Client: The target is an HNH endonuclease from Bacillales, possibly just one domain of it: MPRKALKKCNVMSCPELTSDTYCEQHREEKDLERKENHREYKRERKDKKEQAFYNSSEWIRLRDWKRSKSPLCEHCLKQGKLTPVDVVDHIEEIKDNPSRSLDPSNLMSLCHRHHNKKTARVKKEREQNKK

The starting antibody Fv is: VH: QVQLVQSGAEVKKPGSSVKVSCKASGGSFSYSEFSWVRQAPGQGLEWMGGILPIFDTENYAQKFQGRVTITADESTSTAYMELSSLRSEDTAVYYCARGELRLGGWGFEYWGRGTLVTVSS VL: DIQMTQSPSTLSASVGDRVTITCRASEGISNYLAWYQQKPGKAPKLLIYKATSLYSGVPSRFSGSRSGTEFTLTISSLQPDDFATYYCQQNLRYPLTFGGGTKVEIK

The two are predicted to dock like this:
């Protein structure tokens, strides 16, 4: 097989010669960069799909149905208080169980106060469970 | 009327790959969960993995991690399962199963008829 | 992974018998349990979802129950069409897992 001629690594100011576009060190660096770019693209794509879900007619119909069936904050109601619903939220979030995203039994009507408490609790639990 | 039509039977040599298709009609393809379940001769049901097209989210059983790829093509309403590095133990009927997201993933209402994959030297 | 232990593996019964099949989850799965019927050469067919809910078109002689992590499929009066293999499946967490199956045979 004919050998490729040696040329300078395509990274500015790199003195190394190679038969490829980059020397061995810079090839490794470029491969790592590609892997990280791929991971970031996948995260962004999934976030966009989740956002589109919340704008979907399927979700909006289910949310509105839940608000009509449970017009009071369910946590306040258990405490004997009558507080109007502000948010229909997933009991188990899409990130944790996407197959229950349209399950009516996985929805809870919450006031802003209880929704904010839940959001903070779930975020803390995720950070502790990362390890 | 919901239907799942799977590709035909295949005979494969060890070390090769197989890709089985599952064409869905009826219902909402995007708002469904598609799973692949196999059954070796005389054996029970084994979940291999699945995909939710609306979230582009796939999950695999650990046994198949690295050998199985499950994809979905919304434009053709078709789910695919590709199993690589085939062994004789992979001889089985491969089922496509579909559940509706509105049922919260409580079960698979619809099943293809199965695709026999035979792996022999 | 959540393991599903199904018993018995084989059951011999006569038409008219009350048949009980048990499935135990290795951890709590709430009501995320389905039952399937499979006849030889055919795909599985959904019988029960949400542990106790009868799927559309399934005869009322089939029922499901739950006690903690133990789930039971009952056929109140076995019919000739009921000789088949039955599987439970948990669908709370990935990977989804099946029980080992129970073959119901004619005595």
């Amino acid at each position: 097989m004919p050998r490729k001629a040696l040329k300078k690594c395509n990274v500015m100011s790199c003195p190394e010669l190679t038969s490829d576009t980059y020397c061995e060190q810079h090839r490794e660096e470029k491969d790592l960069e590609r892997k990280e770019n791929h991971r970031e693209y996948k995260r962004e794509r999934k976030d966009k799909k989740e956002q589109a879900f919340y704008n979907s007619s399927e979700w909006i119909r289910l949310r509105d149905w839940k608000r009509s069936k449970s017009p009071l904050c369910e946590h306040c109601l258990k405490q004997g208080k009558l507080t109007p619903v502000d948010v229909v939220d997933h009991i188990e979030e899409i990130k944790d169980n996407p197959s229950r995203s349209l399950d009516p039994s996985n929805l809870m009507s919450l006031c802003h106060r209880h929704h904010n408490k839940k959001t903070a609790r779930v975020k803390k639990e995720r950070e502790q469970n990362k390890k | 009327q919901v239907q799942l039509v799977q590709s035909g039977a295949e005979v494969k040599k060890p070390g090769s790959s197989v890709k089985v298709s599952c064409k869905a009609s009826g219902g909402s393809f995007s708002y469904s969960e598609f799973s692949w379940v196999r059954q070796a001769p005389g054996q029970g049901l084994e979940w291999m993995g699945g995909i939710l097209p609306i979230f582009d989210t796939e999950n695999y059983a650990q046994k198949f991690q690295g050998r199985v790829t499950i994809t979905a093509d919304e434009s053709t309403s078709t789910a695919y399962m590709e199993l690589s590095s085939l062994r004789s133990e992979d001889t089985a009927v491969y089922y496509c199963a579909r559940g509706e997201l509105r049922l919260g993933g409580w079960g698979f209402e619809y099943w293809g008829r199965g695709t026999l994959v035979t792996v022999s030297s | 992974d959540i393991q599903m232990t199904q018993s018995p593996s084989t059951l011999s019964a006569s038409v008219g018998d009350r048949v009980t099949i048990t499935c135990r989850a290795s951890e709590g799965i709430s009501n995320y349990l389905a039952w399937y019927q499979q006849k030889p050469g055919k795909a599985p067919k959904l019988l029960i979802y949400k542990a106790t809910s009868l799927y559309s078109g399934v005869p009322s002689r089939f029922s499901g129950s739950r006690s903690g992590t133990e789930f039971t499929l009952t056929i109140s009066s076995l019919q000739p069409d009921d000789f088949a293999t039955y599987y439970c499946q948990q669908n709370l967490r990935y990977p989804l897992t099946f029980g080992g199956g129970t073959k119901v045979e004619i005595k």

Consultant: All the structures and binding effects here come from computer prediction, not from laboratory measurement.

Client: Numbering each chain sequentially, would the variant with HC Leu52Ile and Ile54Lys hurt the binder's grip on the target?

Consultant: Yes, it is predicted to weaken binding. These CDR-H2 mutations move a side-chain branch at 52 and replace a hydrophobe with a positive charge at 54. Neither the starting design nor the variant has a reliable pose, so contacts can't explain the drop.

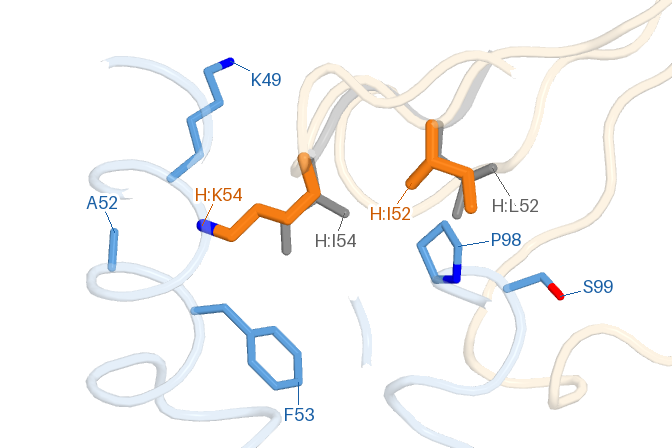
HC Leu52Ile and Ile54Lys near target Lys49, Phe53, Pro98 and Ser99, with old side chains gray, new ones orange and target residues blue, as in all close-ups. Only one of the repeated predictions is pictured each time, with dashes for its possible hydrogen bonds; the text follows the consensus of the predictions, so the two can differ.

Client: What's the verdict on HC Asp56Lys?

Consultant: Unfavourable, with weaker predicted binding than the start. It reverses a charge in CDR-H2, but the placement is uncertain both before and after, so I can't point to a lost contact.

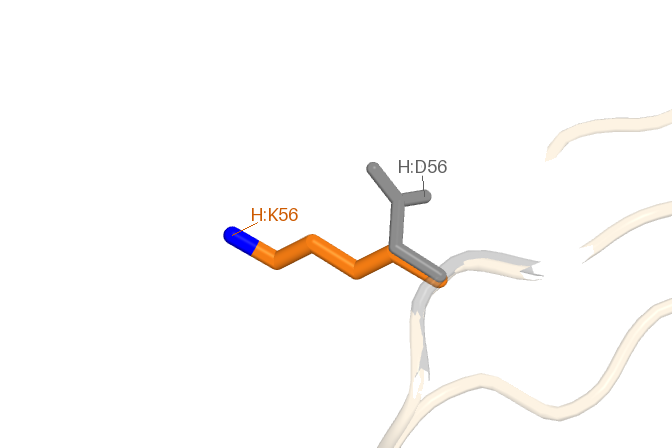
HC Asp56Lys, with the old binder overlaid on the new pose and no target residue near enough to draw.

Client: Do HC Leu103Arg and Gly104Gln together compromise binding relative to the start?

Consultant: No, they bring a large predicted improvement, and this becomes the best design so far. The binder now has a credible pose, in which Gln104 in CDR-H3 rests against target Asp103, while Arg103 finds no consistent partner. Replacing glycine adds a side chain and may restrain the loop, and losing an exposed leucine could help too. The two arrive together, so neither gets sole credit.

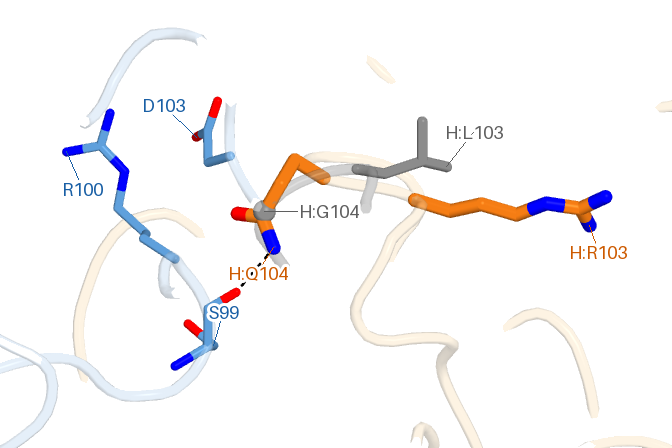
HC Leu103Arg and Gly104Gln with target Ser99, Arg100 and Asp103.

Client: With that pair carried forward, could HC Ile54Glu boost affinity?

Consultant: No, it likely reduces binding sharply. Ile54 only grazes target Lys49 and Phe53, yet with glutamate the model no longer settles on a pose. An acid might seem a good partner for lysine, but my inference is that this spot beside an aromatic ring prefers a nonpolar side chain.

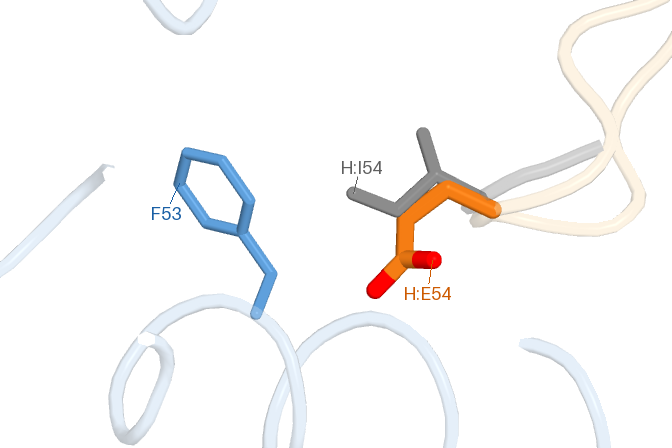
HC Ile54Glu beside target Phe53, with the variant overlaid on the earlier design's pose.

Client: Does LC Arg93Asn weaken or strengthen the association?

Consultant: It weakens it, in the prediction. Arg93 in CDR-L3 just brushes target Asn97, whereas asparagine forms a hydrogen bond to it. That bond doesn't pay for the swap, perhaps because arginine's reach and positive charge suit the nearby target Glu92.

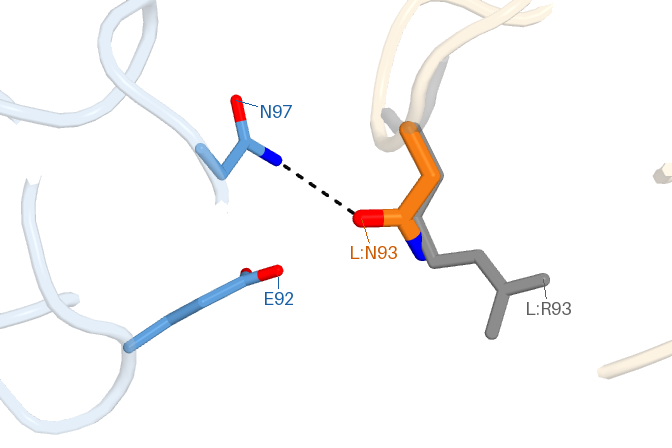
LC Arg93Asn with target Glu92 and Asn97.

Client: Any binding benefit from HC Arg102Ile with Gln104Arg?

Consultant: None. The pair is a serious predicted liability. In the best design so far, these CDR-H3 residues both engage the target: Arg102 forms a salt bridge with its Glu58, and Gln104 lies against its Asp103. The variant has no dependable pose. Isoleucine can't keep the salt bridge, which is a plausible cause, but the arginine at 104 may share the blame.

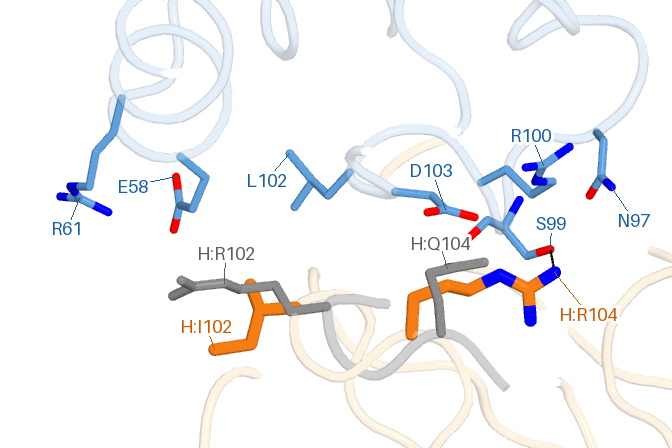
HC Arg102Ile and Gln104Arg with target residues including Glu58, Arg61, Leu102 and Asp103.

Client: Would HC Leu101Tyr loosen the binder's hold?

Consultant: Yes, binding is expected to weaken. Leu101 in CDR-H3 nestles against target Ser99 and Leu102. Tyrosine keeps the Leu102 contact and hydrogen bonds to target Ser101, while HC Gln104 picks up target Ser99 and a hydrogen bond to the Asp103 backbone. However, HC Tyr31 stops packing against target Glu58 and Leu102, and HC Leu52 leaves target Ser99. The larger ring seems to unsettle its neighbours.

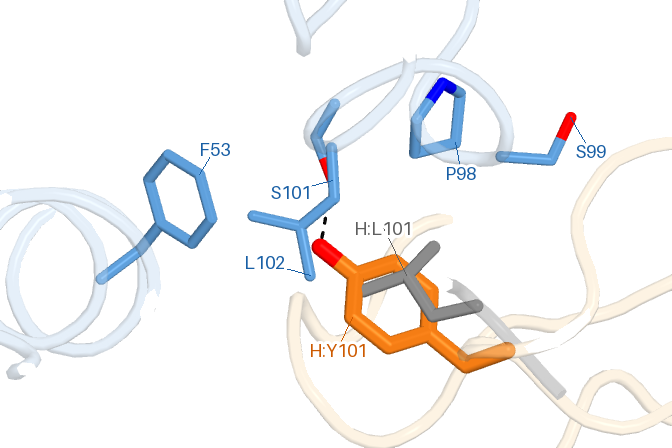
HC Leu101Tyr with target Phe53, Pro98, Ser99, Ser101 and Leu102.

Client: How do you judge LC Leu96Phe?

Consultant: Favourable: predicted binding improves, making this the best design so far. Leu96 in CDR-L3 has no lasting target contact, and phenylalanine only skims target Ser99, while HC Leu52 loses its packing on that serine. The contacts hardly explain the gain. This position usually lies where the two antibody chains meet, so the ring may support the binding loops from beneath.

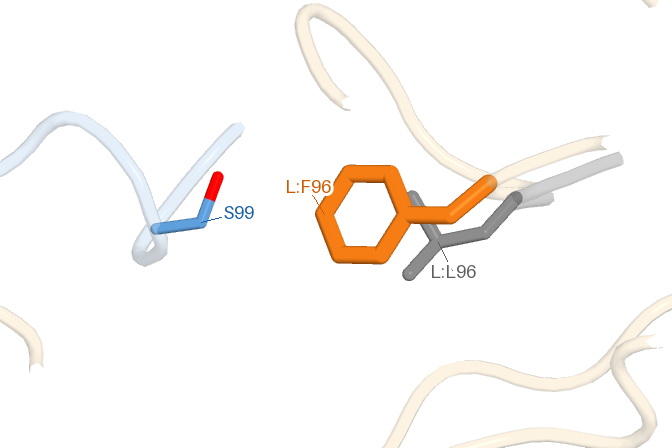
LC Leu96Phe with target Ser99.

Client: Keeping LC Phe96, does HC Leu101Lys compromise binding?

Consultant: Yes, severely, according to the model. Lysine still lies against target Ser99 and hydrogen bonds to its side chain and backbone, and HC Glu33 bonds to it as well. But leucine's contact with target Leu102 goes, as does LC Tyr94's packing on target Asn97. Taken with the tyrosine result, this suggests that a compact hydrophobe is worth more here than added hydrogen bonds.

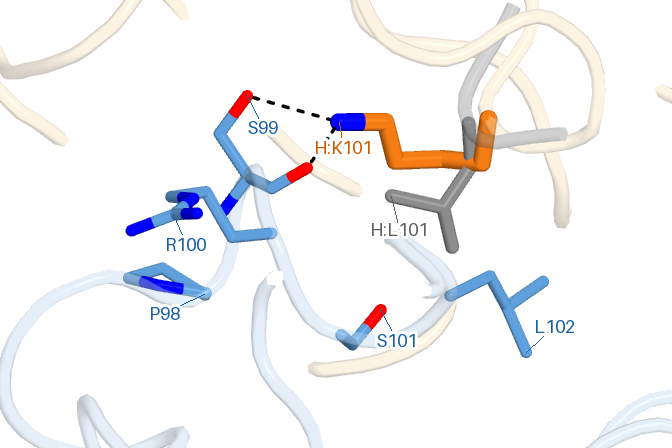
HC Leu101Lys with the target stretch from Pro98 to Leu102.

Client: Could LC Tyr94His raise the affinity?

Consultant: No, binding likely stays level, so tyrosine remains. Tyr94 in CDR-L3 spreads across target Asn97, Pro98 and Ser99. The smaller histidine trades that packing for a hydrogen bond to target Ser99, and HC Glu33 gains one to the same serine. The exchange appears to be roughly even.

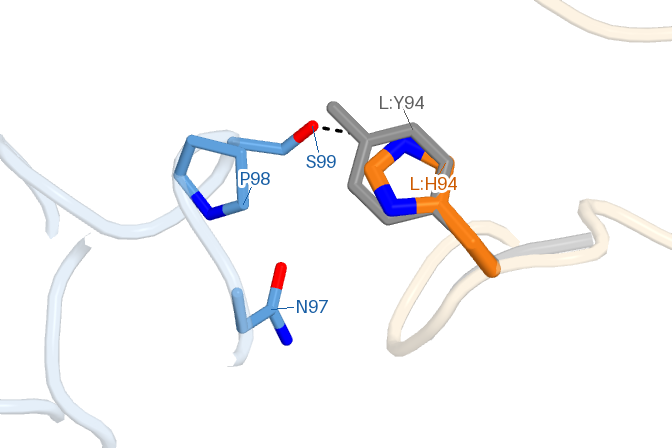
LC Tyr94His with target Asn97, Pro98 and Ser99.

Client: Do HC Tyr31Phe and Leu52Phe weaken or strengthen the association?

Consultant: They are predicted to weaken it. Tyr31 in CDR-H1 hydrogen bonds to target Glu58 and packs against both Glu58 and Leu102. Phenylalanine, lacking the hydroxyl, loses that bond and sits against target Phe53 and Glu58. Phe52 keeps leucine's contact with target Pro98 and adds Ser99.

Elsewhere, HC Pro53, Arg102 and Gln104 gain contacts, but LC Tyr32 loses its hydrogen bond to target Ser105. The missing hydroxyl is a reasonable suspect, though its effect can't be separated from the extra bulk at 52.

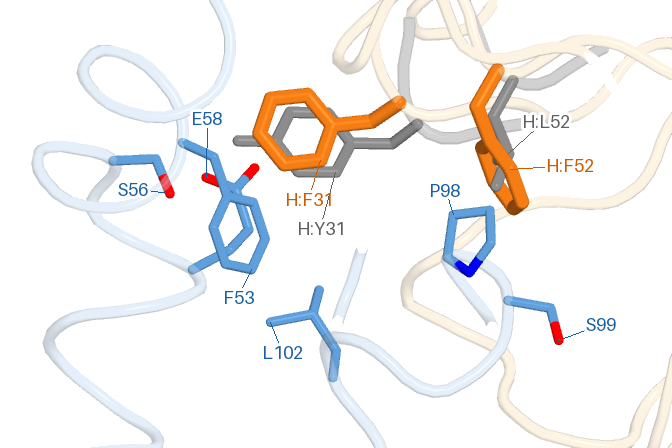
HC Tyr31Phe and Leu52Phe with target residues including Phe53, Glu58, Pro98, Ser99 and Leu102.

Client: Is there anything to gain from HC Glu33Tyr?

Consultant: No, the computed loss of binding is large. Glu33 in CDR-H1 lightly touches target Ser99, while tyrosine holds no stable target contact. HC Phe55 gains packing on target Glu50 and HC Glu58 forms a salt bridge with target Lys42, while LC Tyr94 slips off target Asn97. These scattered changes suggest that the ring shifts the binder's seating, but they don't fully account for so big a drop.

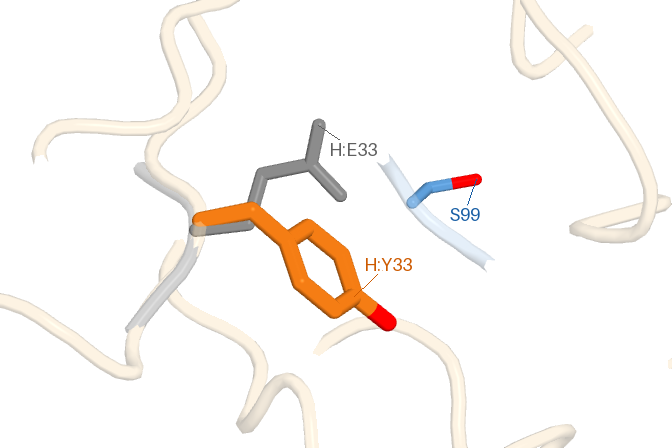
HC Glu33Tyr with target Ser99.

Client: Would HC Arg103Gln hurt the grip?

Consultant: No, predicted binding holds steady, and arginine stays. Neither side chain keeps a contact with the target. The positive charge here therefore looks dispensable, although this doesn't tell us whether removing the original leucine matters.

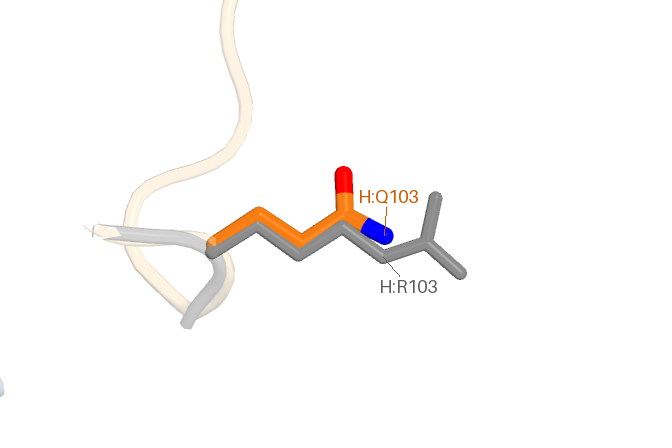
HC Arg103Gln, with no target residue near enough to draw.

Client: What's the verdict on HC Pro53Trp with Ile54Gln?

Consultant: Strongly unfavourable, with much weaker modelled binding. In CDR-H2, Pro53 grazes target Lys49, and Ile54 grazes Lys49 and Phe53. In the variant, the Trp53 backbone hydrogen bonds to target Lys49 and Gln54 presses on target Phe53. HC Arg102 also packs against target Glu58, while LC Tyr94 loses target Asn97.

The contacts alone don't explain the decline. Proline may hold the loop in shape, and a polar residue at 54 may again be unwelcome, but the two effects aren't separated.

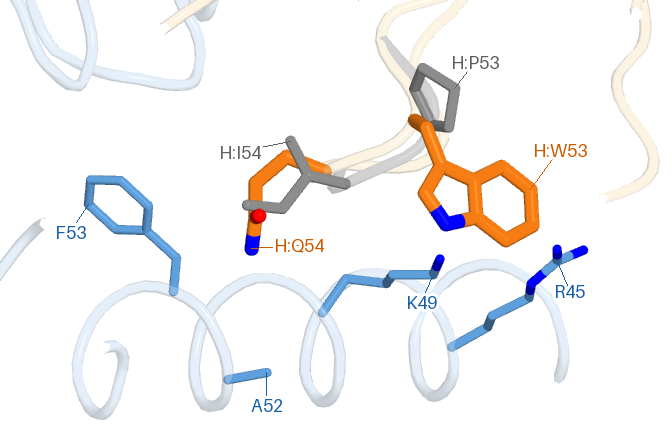
HC Pro53Trp and Ile54Gln with target Arg45, Lys49, Ala52 and Phe53.

Client: Which design is best overall?

Consultant: The one carrying HC Leu103Arg, HC Gly104Gln and LC Leu96Phe. It is predicted to bind far better than the start, with moderate confidence in its interface. Its sequence is: VH: QVQLVQSGAEVKKPGSSVKVSCKASGGSFSYSEFSWVRQAPGQGLEWMGGILPIFDTENYAQKFQGRVTITADESTSTAYMELSSLRSEDTAVYYCARGELRRQGWGFEYWGRGTLVTVSS VL: DIQMTQSPSTLSASVGDRVTITCRASEGISNYLAWYQQKPGKAPKLLIYKATSLYSGVPSRFSGSRSGTEFTLTISSLQPDDFATYYCQQNLRYPFTFGGGTKVEIK

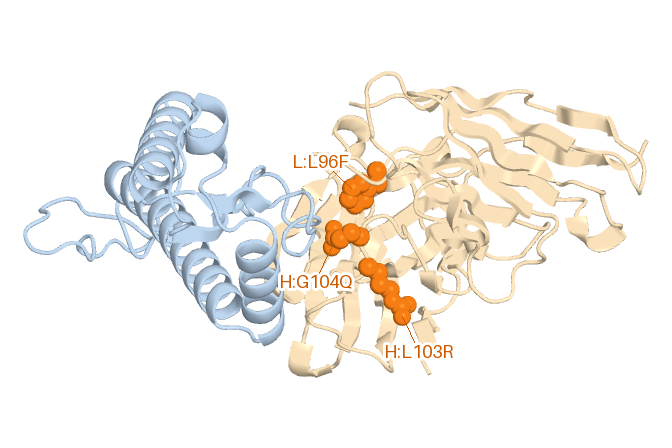
The whole final complex, with the target pale blue, the binder pale orange and side chains that differ from the start as orange spheres.

Client: What does this target want from a binder?

Consultant: The predictions favor close packing along the target's loop from Glu92 to Ser105. HC Leu101 covers its Ser99 and Leu102, HC Leu52 and Thr57 meet its Pro98, and HC Phe55 spans its Ile94, Pro98, Ser101 and helical Phe53. LC Tyr94 lies across target Asn97 to Ser99, and LC Leu92 rests on target Arg100 while its backbone bonds to Asn97. At the loop's far end, HC Gln104 packs against target Leu102 and Asp103, and LC Tyr32 hydrogen bonds to target Asp103 and Ser105.

They also favor complementary charges around that core. Target Glu58 takes a salt bridge from HC Arg102 and a hydrogen bond from HC Tyr31, and target Glu92 pairs with LC Arg93. On the target's basic helical patch, Arg45 pairs with HC Asp56 and Lys49 with the framework's HC Glu74. Several of these contacts are never tested by a single mutation.

The modelled preferences are a compact hydrophobe at HC 101, a nonpolar residue at HC 54 and phenylalanine over leucine at LC 96, with room for glutamine at HC 103 or histidine at LC 94. Avoid tyrosine at HC 33, removing the charges that pair with the target, and giving up HC Leu101's packing for extra hydrogen bonds.